Shaping a nanobody against the toxin RelE

The target is the bacterial addiction module toxin RelE: MYRIEYGKQAIKALRKMPKNMRHRIMEKVNTLASAPFYAANVKKLSGSENVYRLRVADWRIVYIVEDDRLLISIVKIDARGGVYK

The starting nanobody is: EVQLVESGGGLVEAGGSLRLSCVASGLASSLKSMAWFRQVPGQEREFVSHILPDVDFRYYADSVKGRFTISRDNAKNAMYLQMNELKPDDTAVYYCAADRKPVMFYSVNDNAEFWGQGTQVTVSS

Folding the sequences together gives this model.
């Protein structure tokens, strides 16, 4: 299983969003620990070898997988269209 | 240096309750994630519950969901595990774990920075 670490931007975004969406996102992110590459709503981002995006409702979670360290780094969490200002 | 000390374990009858405490000393204000694990001798360590206080996120293993509640008291540098409706299967040594990074503790493969010494919980039938 992979270790999951949240970056500073991701923590700030999680603090600003409604609590129910925060918990939904974090529970979905937790499922990446056993299946970071092929989970539902995951895409590999072009232009990088190890960067992926998870979609949860209108939110996008960008993460890096360092397979040699069994590490997932959550680097960016954004709402599509600026839903949460 | 951060040190974690568990307390509150003991013997309790099935259906009863216990409250475990984990007190952190040293640079405890720098801890961003904390968790409870448990282990029965001869078995792998099992995840119990996890808290990321900065985002008010709590997570529980299915086996304890609805019966256990994790919480944190920043003023006392303490984390608690309230254990209700205890069952004989809850008998184990309970360990506190913590990390200075906002990480998800998940399984026996988690590499927490700091671990406590453990406290025994025994649930009699």
């Amino acid at each position: 299983m992979y270790r999951i670490e949240y970056g500073k931007q991701a923590i700030k975004a999680l603090r600003k969003m409604p609590k129910n969406m925060r918990h939904r996102i974090m529970e979905k992110v937790n499922t990446l620990a056993s299946a970071p590459f092929y989970a539902a709503n995951v895409k590999k981002l072009s232009g990088s070898e190890n960067v992926y995006r998870l979609r949860v409702a209108d939110w996008r979670i960008v993460y890096i997988v360092e397979d040699d360290r069994l590490l997932i780094s959550i680097v960016k969490i954004d709402a599509r269209g600026g839903v949460y200002k | 240096e951060v040190q974690l000390v568990e307390s509150g374990g003991g013997l309790v009858e099935a259906g009863g309750s216990l409250r475990l405490s984990c007190v952190a000393s040293g640079l405890a204000s720098s801890l961003k994630s904390m968790a409870w694990f448990r282990q029965v001798p001869g078995q792998e360590r099992e995840f119990v519950s996890h808290i990321l206080p900065d985002v008010d996120f709590r997570y529980y293993a299915d086996s304890v969901k609805g019966r256990f509640t994790i919480s944190r008291d920043n003023a006392k540098n303490a984390m608690y595990l309230q254990m209700n409706e205890l069952k004989p299967d809850d008998t184990a040594v309970y360990y506190c774990a913590a990390d200075r990074k906002p990480v998800m503790f998940y399984s026996v493969n988690d590499n927490a920075e700091f671990w406590g010494q453990g406290t025994q919980v025994t649930v009699s039938s």

The site combines RelE's N-terminal strand, Arg3 to Tyr6, with a helical surface spanning Ile11 to Ala33. The nanobody's CDR3 loop pairs with the strand, while CDR2 lies against the helices. Numbering is sequential along each chain, and all mutations are in the nanobody. Every structure and binding effect here is computed, not measured.

How would you describe the impact of Val55Ala with Asn109Tyr on binding? Negative, the prediction says. In CDR2, Val55 packs against RelE's Ile11, Leu14 and Met26, and of these alanine reaches only Leu14. Tyr109 in CDR3 finds no steady partner. Lost hydrophobic packing is the likely cost, though the mutations are not tested separately.

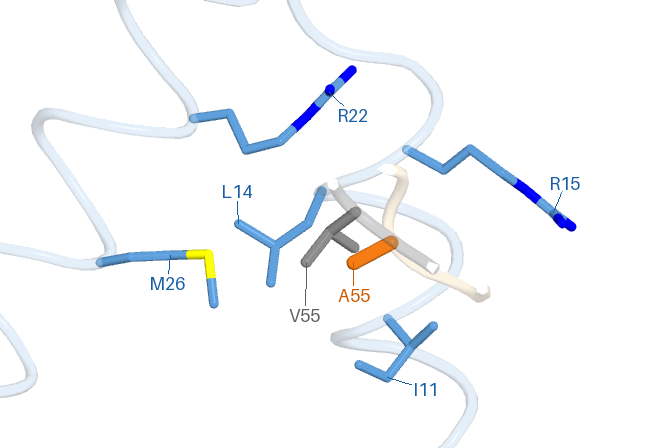
Val55Ala beside RelE's Ile11, Leu14 and Met26, with the old side chain gray, the new one orange and target residues blue. The close-ups each come from a single predicted structure, whose polar contacts are dashed; the text goes by what most predictions agree on, which may be fewer bonds.

Is the binder improved by Asp99Asn? It appears not; predicted binding worsens. Asp99 in CDR3 forms a salt bridge with RelE's Arg3, which neutral asparagine cannot do. The variant has no reliable pose, so that explanation is tentative.

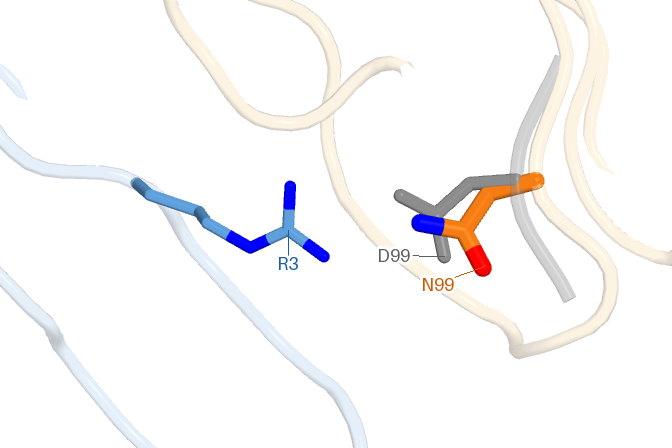
Asp99Asn near RelE's Arg3, with the variant laid onto the earlier design's pose.

Where does Lys101Arg with Pro102Ala land relative to the current lead, still the starting design? Above it in predicted binding, so both CDR3 mutations are kept. Arg101 packs against RelE's Glu5, where lysine made a salt bridge. Ala102 retains the backbone hydrogen bond to target Tyr6 and contact with Ile11, but no longer packs on Tyr6. Asp99's salt bridge also goes, so the contacts do not readily explain the gain.

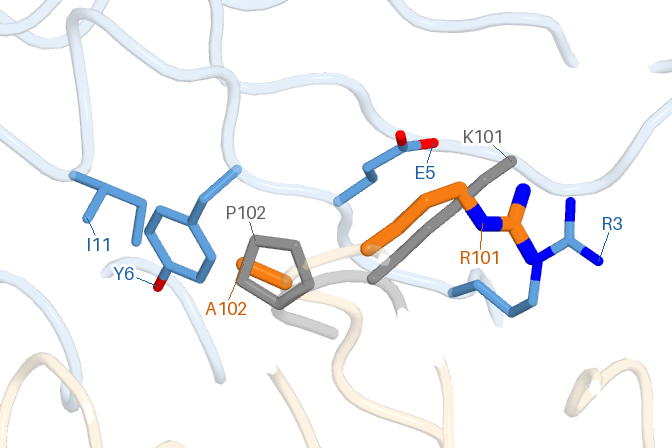
Lys101Arg and Pro102Ala with RelE's Arg3, Glu5, Tyr6 and Ile11.

What happens to binding if we go with Phe57Tyr? It is predicted to improve, and the mutation joins the lead. This CDR2 ring still rests on RelE's Met26, Glu27 and Asn30, and now hydrogen-bonds to the latter two. The added hydroxyl seems to suit a patch that is partly greasy and partly polar.

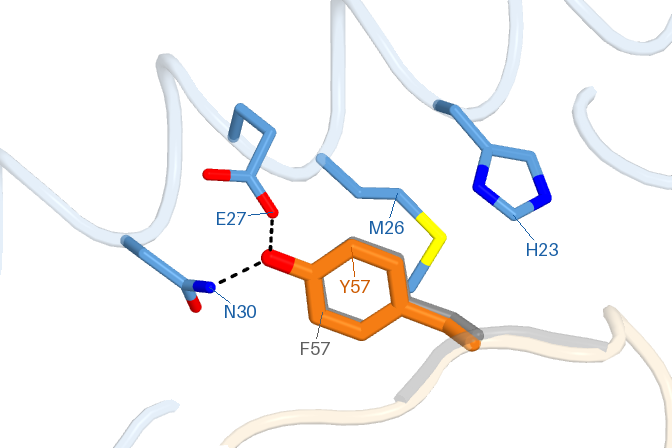
Phe57Tyr with RelE's Met26, Glu27 and Asn30.

Is binding gained or reduced with Met104Thr and Asn111Lys? Gained, by computation, and both CDR3 mutations are carried forward. Thr104 keeps methionine's backbone pairing with RelE's Ile4, adds packing and a side-chain hydrogen bond to that residue's backbone, and bonds through its own backbone to target Arg3. Lys111 also makes a backbone hydrogen bond to Arg3, where Asn111 had lost steady contact. Together they may fasten the loop to the strand.

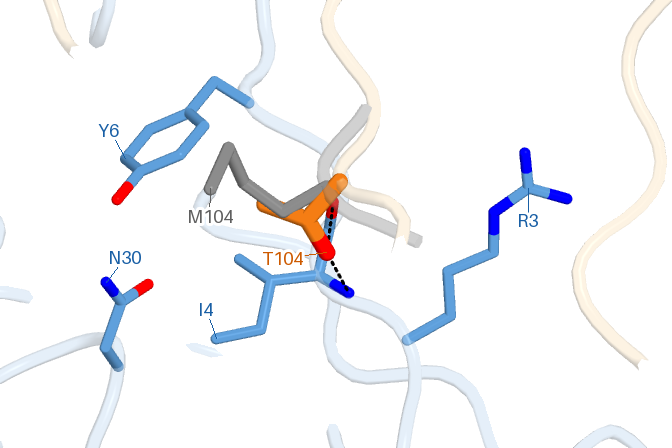
Met104Thr with RelE's Arg3, Ile4 and Tyr6.

Is Asp54Glu likely to strengthen binding? No, it probably weakens it. In CDR2, Asp54 only grazes RelE's Ile11 and Arg15. The longer glutamate packs on Ile11, while the nanobody's Thr104 and Asp110 lose contact with target Arg3. Those distant losses may outweigh the new packing.

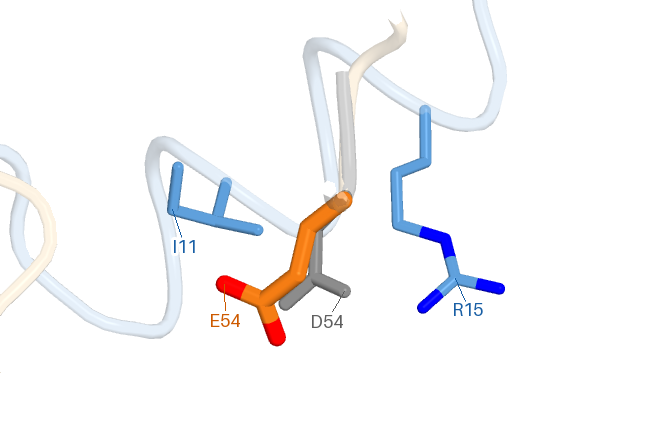
Asp54Glu near RelE's Ile11 and Arg15.

What is the impact of Val108Thr? Most likely negative. Neither residue at this CDR3 position touches RelE steadily, yet Tyr57 loses packing on target Asn30 and Thr104 its bond to Arg3. The effect may be indirect, through loop shape.

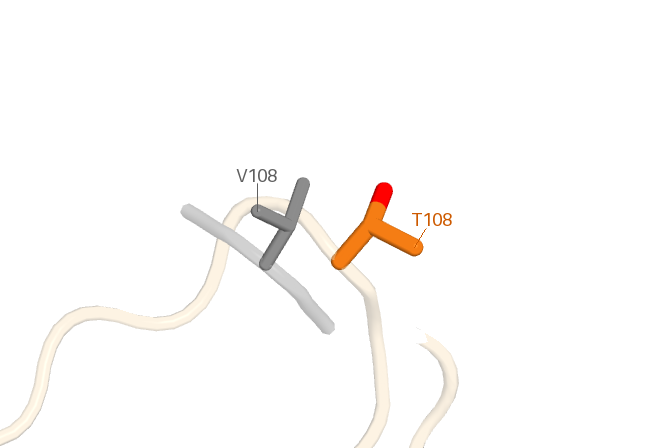
Val108Thr, with no target residue close enough to be drawn.

Do Thr104Met and Tyr106Phe improve the binder? It appears not; predicted binding is about the same, and the lead stands. Methionine keeps only the backbone pairing with RelE's Ile4. Phe106, also in CDR3, loses tyrosine's hydrogen bond to target Asn30 but still covers Met1, Ile4, Asn30 and Ala33. Backbone pairing and ring packing therefore seem to matter more than the two hydroxyls.

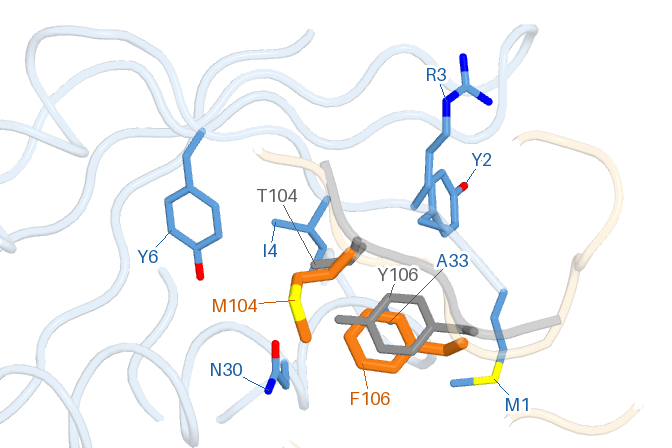
Thr104Met and Tyr106Phe with RelE's Met1, Ile4, Asn30 and Ala33.

Where does the Ser107Thr and Asn109Gly variant land? Below the current lead, as modelled. Neither original CDR3 residue has a steady target contact. Thr107 gains packing on RelE's Met1, but the nanobody's Thr104, Asp110 and Lys111 all release Arg3. Perhaps the flexible glycine or the branched threonine unsettles the loop.

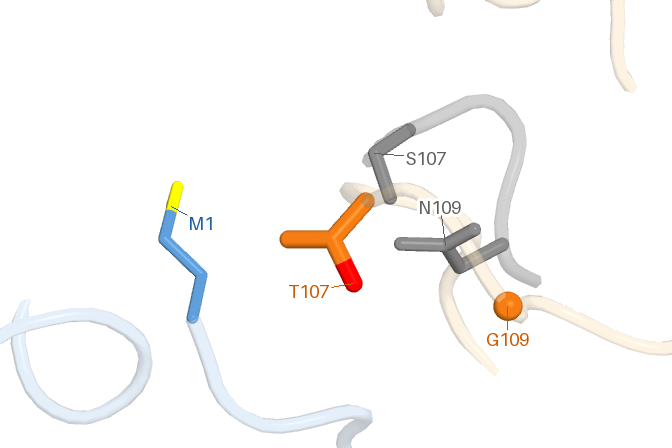
Ser107Thr and Asn109Gly near RelE's Met1.

What happens if we combine Leu52Ile with Asp54Glu? Predicted binding is roughly unchanged, so neither is kept. Ile52 in CDR2 packs on RelE's Tyr6 as leucine does. Glu54 packs on target Ile11 and Arg15 and now forms a salt bridge with Arg15. Since Asp54Glu alone fared worse, its effect seems to depend on its neighbor.

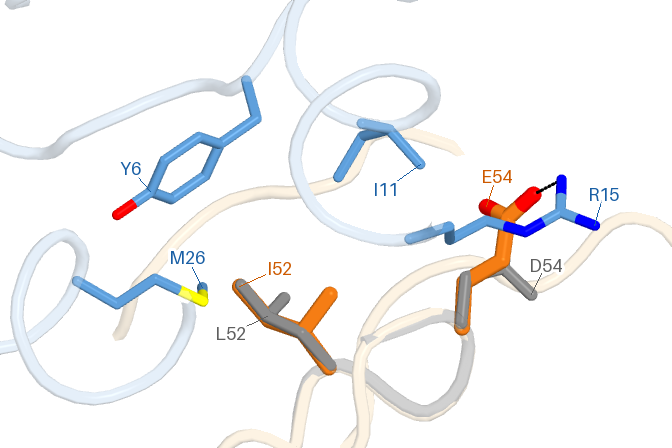
Leu52Ile and Asp54Glu with RelE's Tyr6, Ile11 and Arg15.

Do we gain or lose binding with Asp54Thr and Tyr57Trp? We lose it, by prediction. Thr54, like aspartate, merely brushes the target. Trp57 covers RelE's Met26, Glu27 and Asn30 but lacks tyrosine's hydrogen bonds, plausibly part of the cost. CDR3 contacts with target Arg3 also slip.

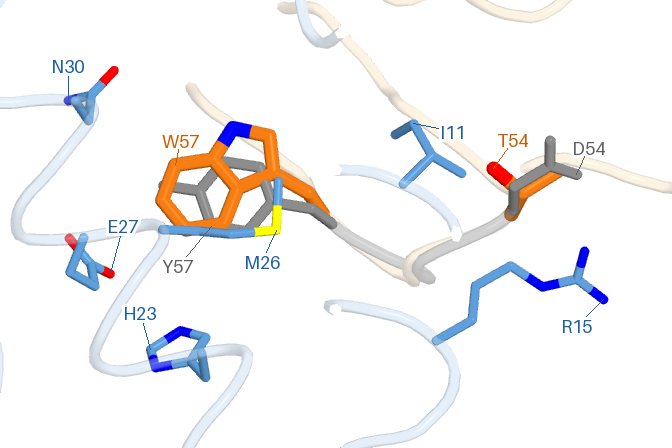
Asp54Thr and Tyr57Trp with RelE's Ile11, Arg15, Met26, Glu27 and Asn30.

Are Thr104Lys and Phe105Gln likely to strengthen binding? No, they probably weaken it greatly. Lys104 gives up threonine's bonds to RelE's Arg3 and Ile4 and lies against Glu5. Gln105 leaves target Arg3, where phenylalanine packed, takes over the Ile4 pairing and reaches Tyr6 and Met26. CDR3 seems to have slid along the strand, and Tyr57 and Tyr106 both lose packing.

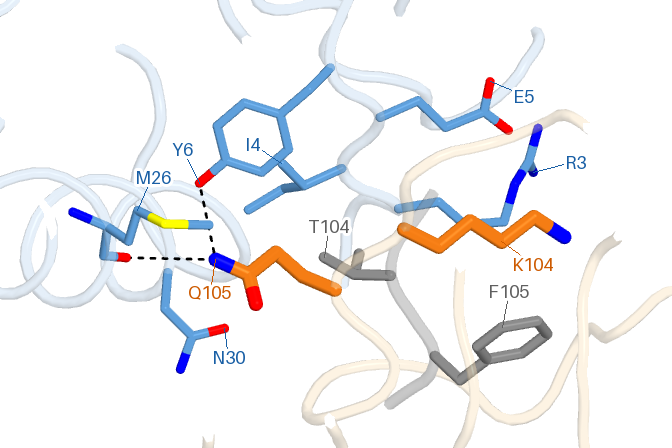
Thr104Lys and Phe105Gln with RelE's Arg3, Ile4, Glu5, Tyr6 and Met26.

How would you describe the effect of Tyr59Ser with Tyr106Asn? Negative, most likely. Tyr59 in CDR2 only skims RelE's Asn30, and serine makes no steady contact. Asn106 loses all of the ring's hold on target Met1, Ile4, Asn30 and Ala33, probably the greater sacrifice.

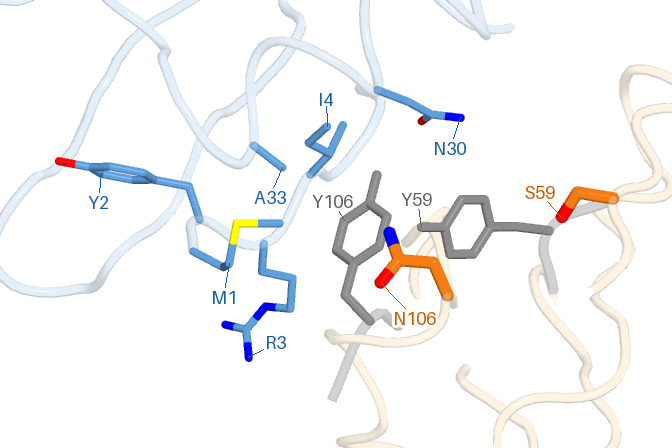
Tyr59Ser and Tyr106Asn with RelE's Met1, Ile4, Asn30 and Ala33.

Is the lead improved by Asp99Glu with Val103Ala? It appears not; computed binding worsens. Glu99 restores the salt bridge to RelE's Arg3, and Arg101 gains one with Glu5. But where Val103 in CDR3 packs on both target residues, alanine touches only Glu5. The new charge pairs apparently fail to repay the lost packing.

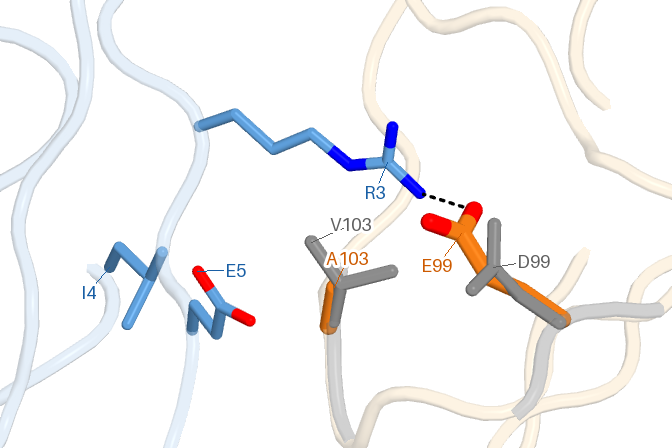
Asp99Glu and Val103Ala with RelE's Arg3 and Glu5.

Where does Arg101Pro with Tyr106Leu land? Far below the current lead in predicted binding. Pro101 still packs on RelE's Glu5 and removes a positive charge near target Arg3 and Arg69, which ought to help. But Leu106 reaches only target Asn30, and Thr104 loses hydrogen bonds to the strand. The missing ring, proline's rigid backbone, or both could be responsible.

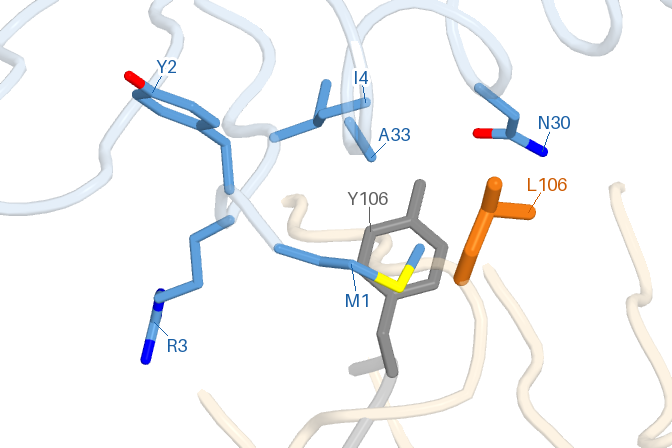
Tyr106Leu with RelE's Met1, Ile4, Asn30 and Ala33.

What happens with Leu52Val and Tyr59Thr? Modelled binding gets much weaker. The shorter Val52 no longer reaches RelE's Tyr6, and Thr59 loses tyrosine's slight touch on target Asn30. Several salt bridges appear elsewhere without rescuing the variant. Since isoleucine kept the Tyr6 contact and held level, reach at position 52 may matter.

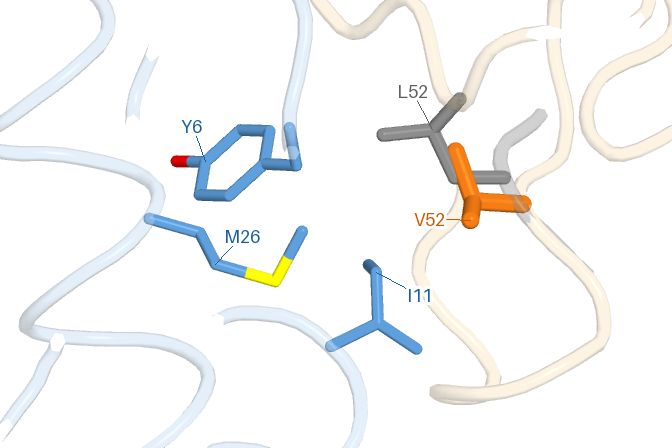
Leu52Val with RelE's Tyr6, Ile11 and Met26.

Is binding gained or reduced with Val55Tyr and Tyr106Leu? Sharply reduced, by prediction. Tyrosine may be too bulky for Val55's place among RelE's Ile11, Leu14, Arg22 and Met26, while leucine again removes the ring at 106. No dependable pose emerges, so this remains conjecture.

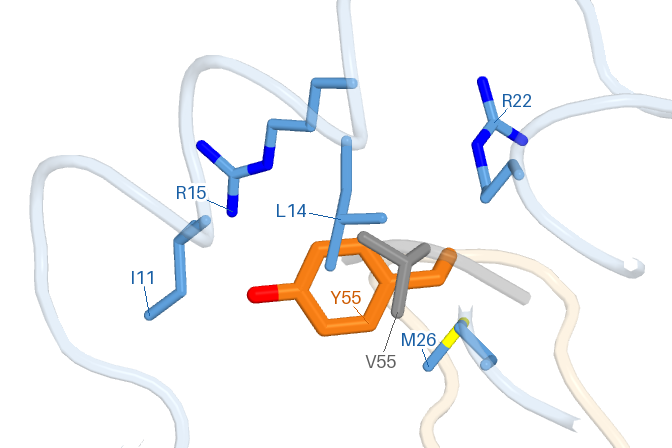
Val55Tyr with RelE's Ile11, Leu14, Arg22 and Met26.

The best design overall carries Phe57Tyr, Lys101Arg, Pro102Ala, Met104Thr and Asn111Lys. Its predicted binding is far better than the start's, with moderate confidence in the modelled interface. Its sequence is: EVQLVESGGGLVEAGGSLRLSCVASGLASSLKSMAWFRQVPGQEREFVSHILPDVDYRYYADSVKGRFTISRDNAKNAMYLQMNELKPDDTAVYYCAADRRAVTFYSVNDKAEFWGQGTQVTVSS

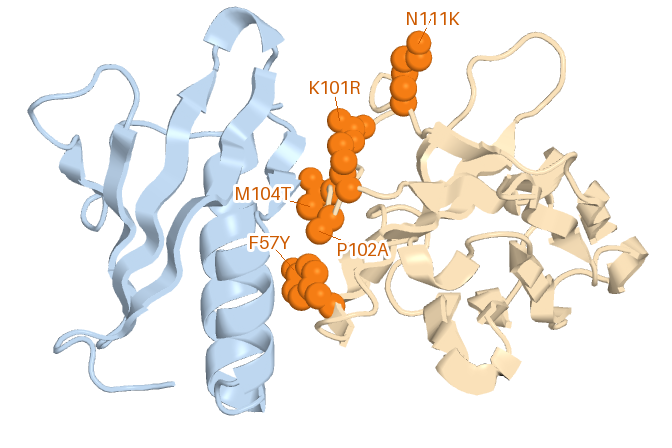
The final complex, with RelE pale blue, the nanobody pale orange and side chains that differ from the start as orange spheres.

So what does RelE want from a binder? Along its strand, the predictions favor backbone pairing from nanobody positions 102 and 104 to target Tyr6 and Ile4, with threonine or methionine at 104, valine at 103 against Arg3 and Glu5, and an aromatic ring at 106 over Met1, Ile4, Asn30 and Ala33. From CDR2, they favor leucine or isoleucine at 52 reaching target Tyr6, valine at 55 among Ile11, Leu14 and Met26, and tyrosine at 57 bonding to Glu27 and Asn30. They argue against shrinking these side chains, crowding position 55, shifting CDR3 along the strand, or trading packing for salt bridges. Even positions 107 to 109, which hardly meet the target, deserve care, since mutations there are predicted to loosen the loop's hold on RelE's Arg3.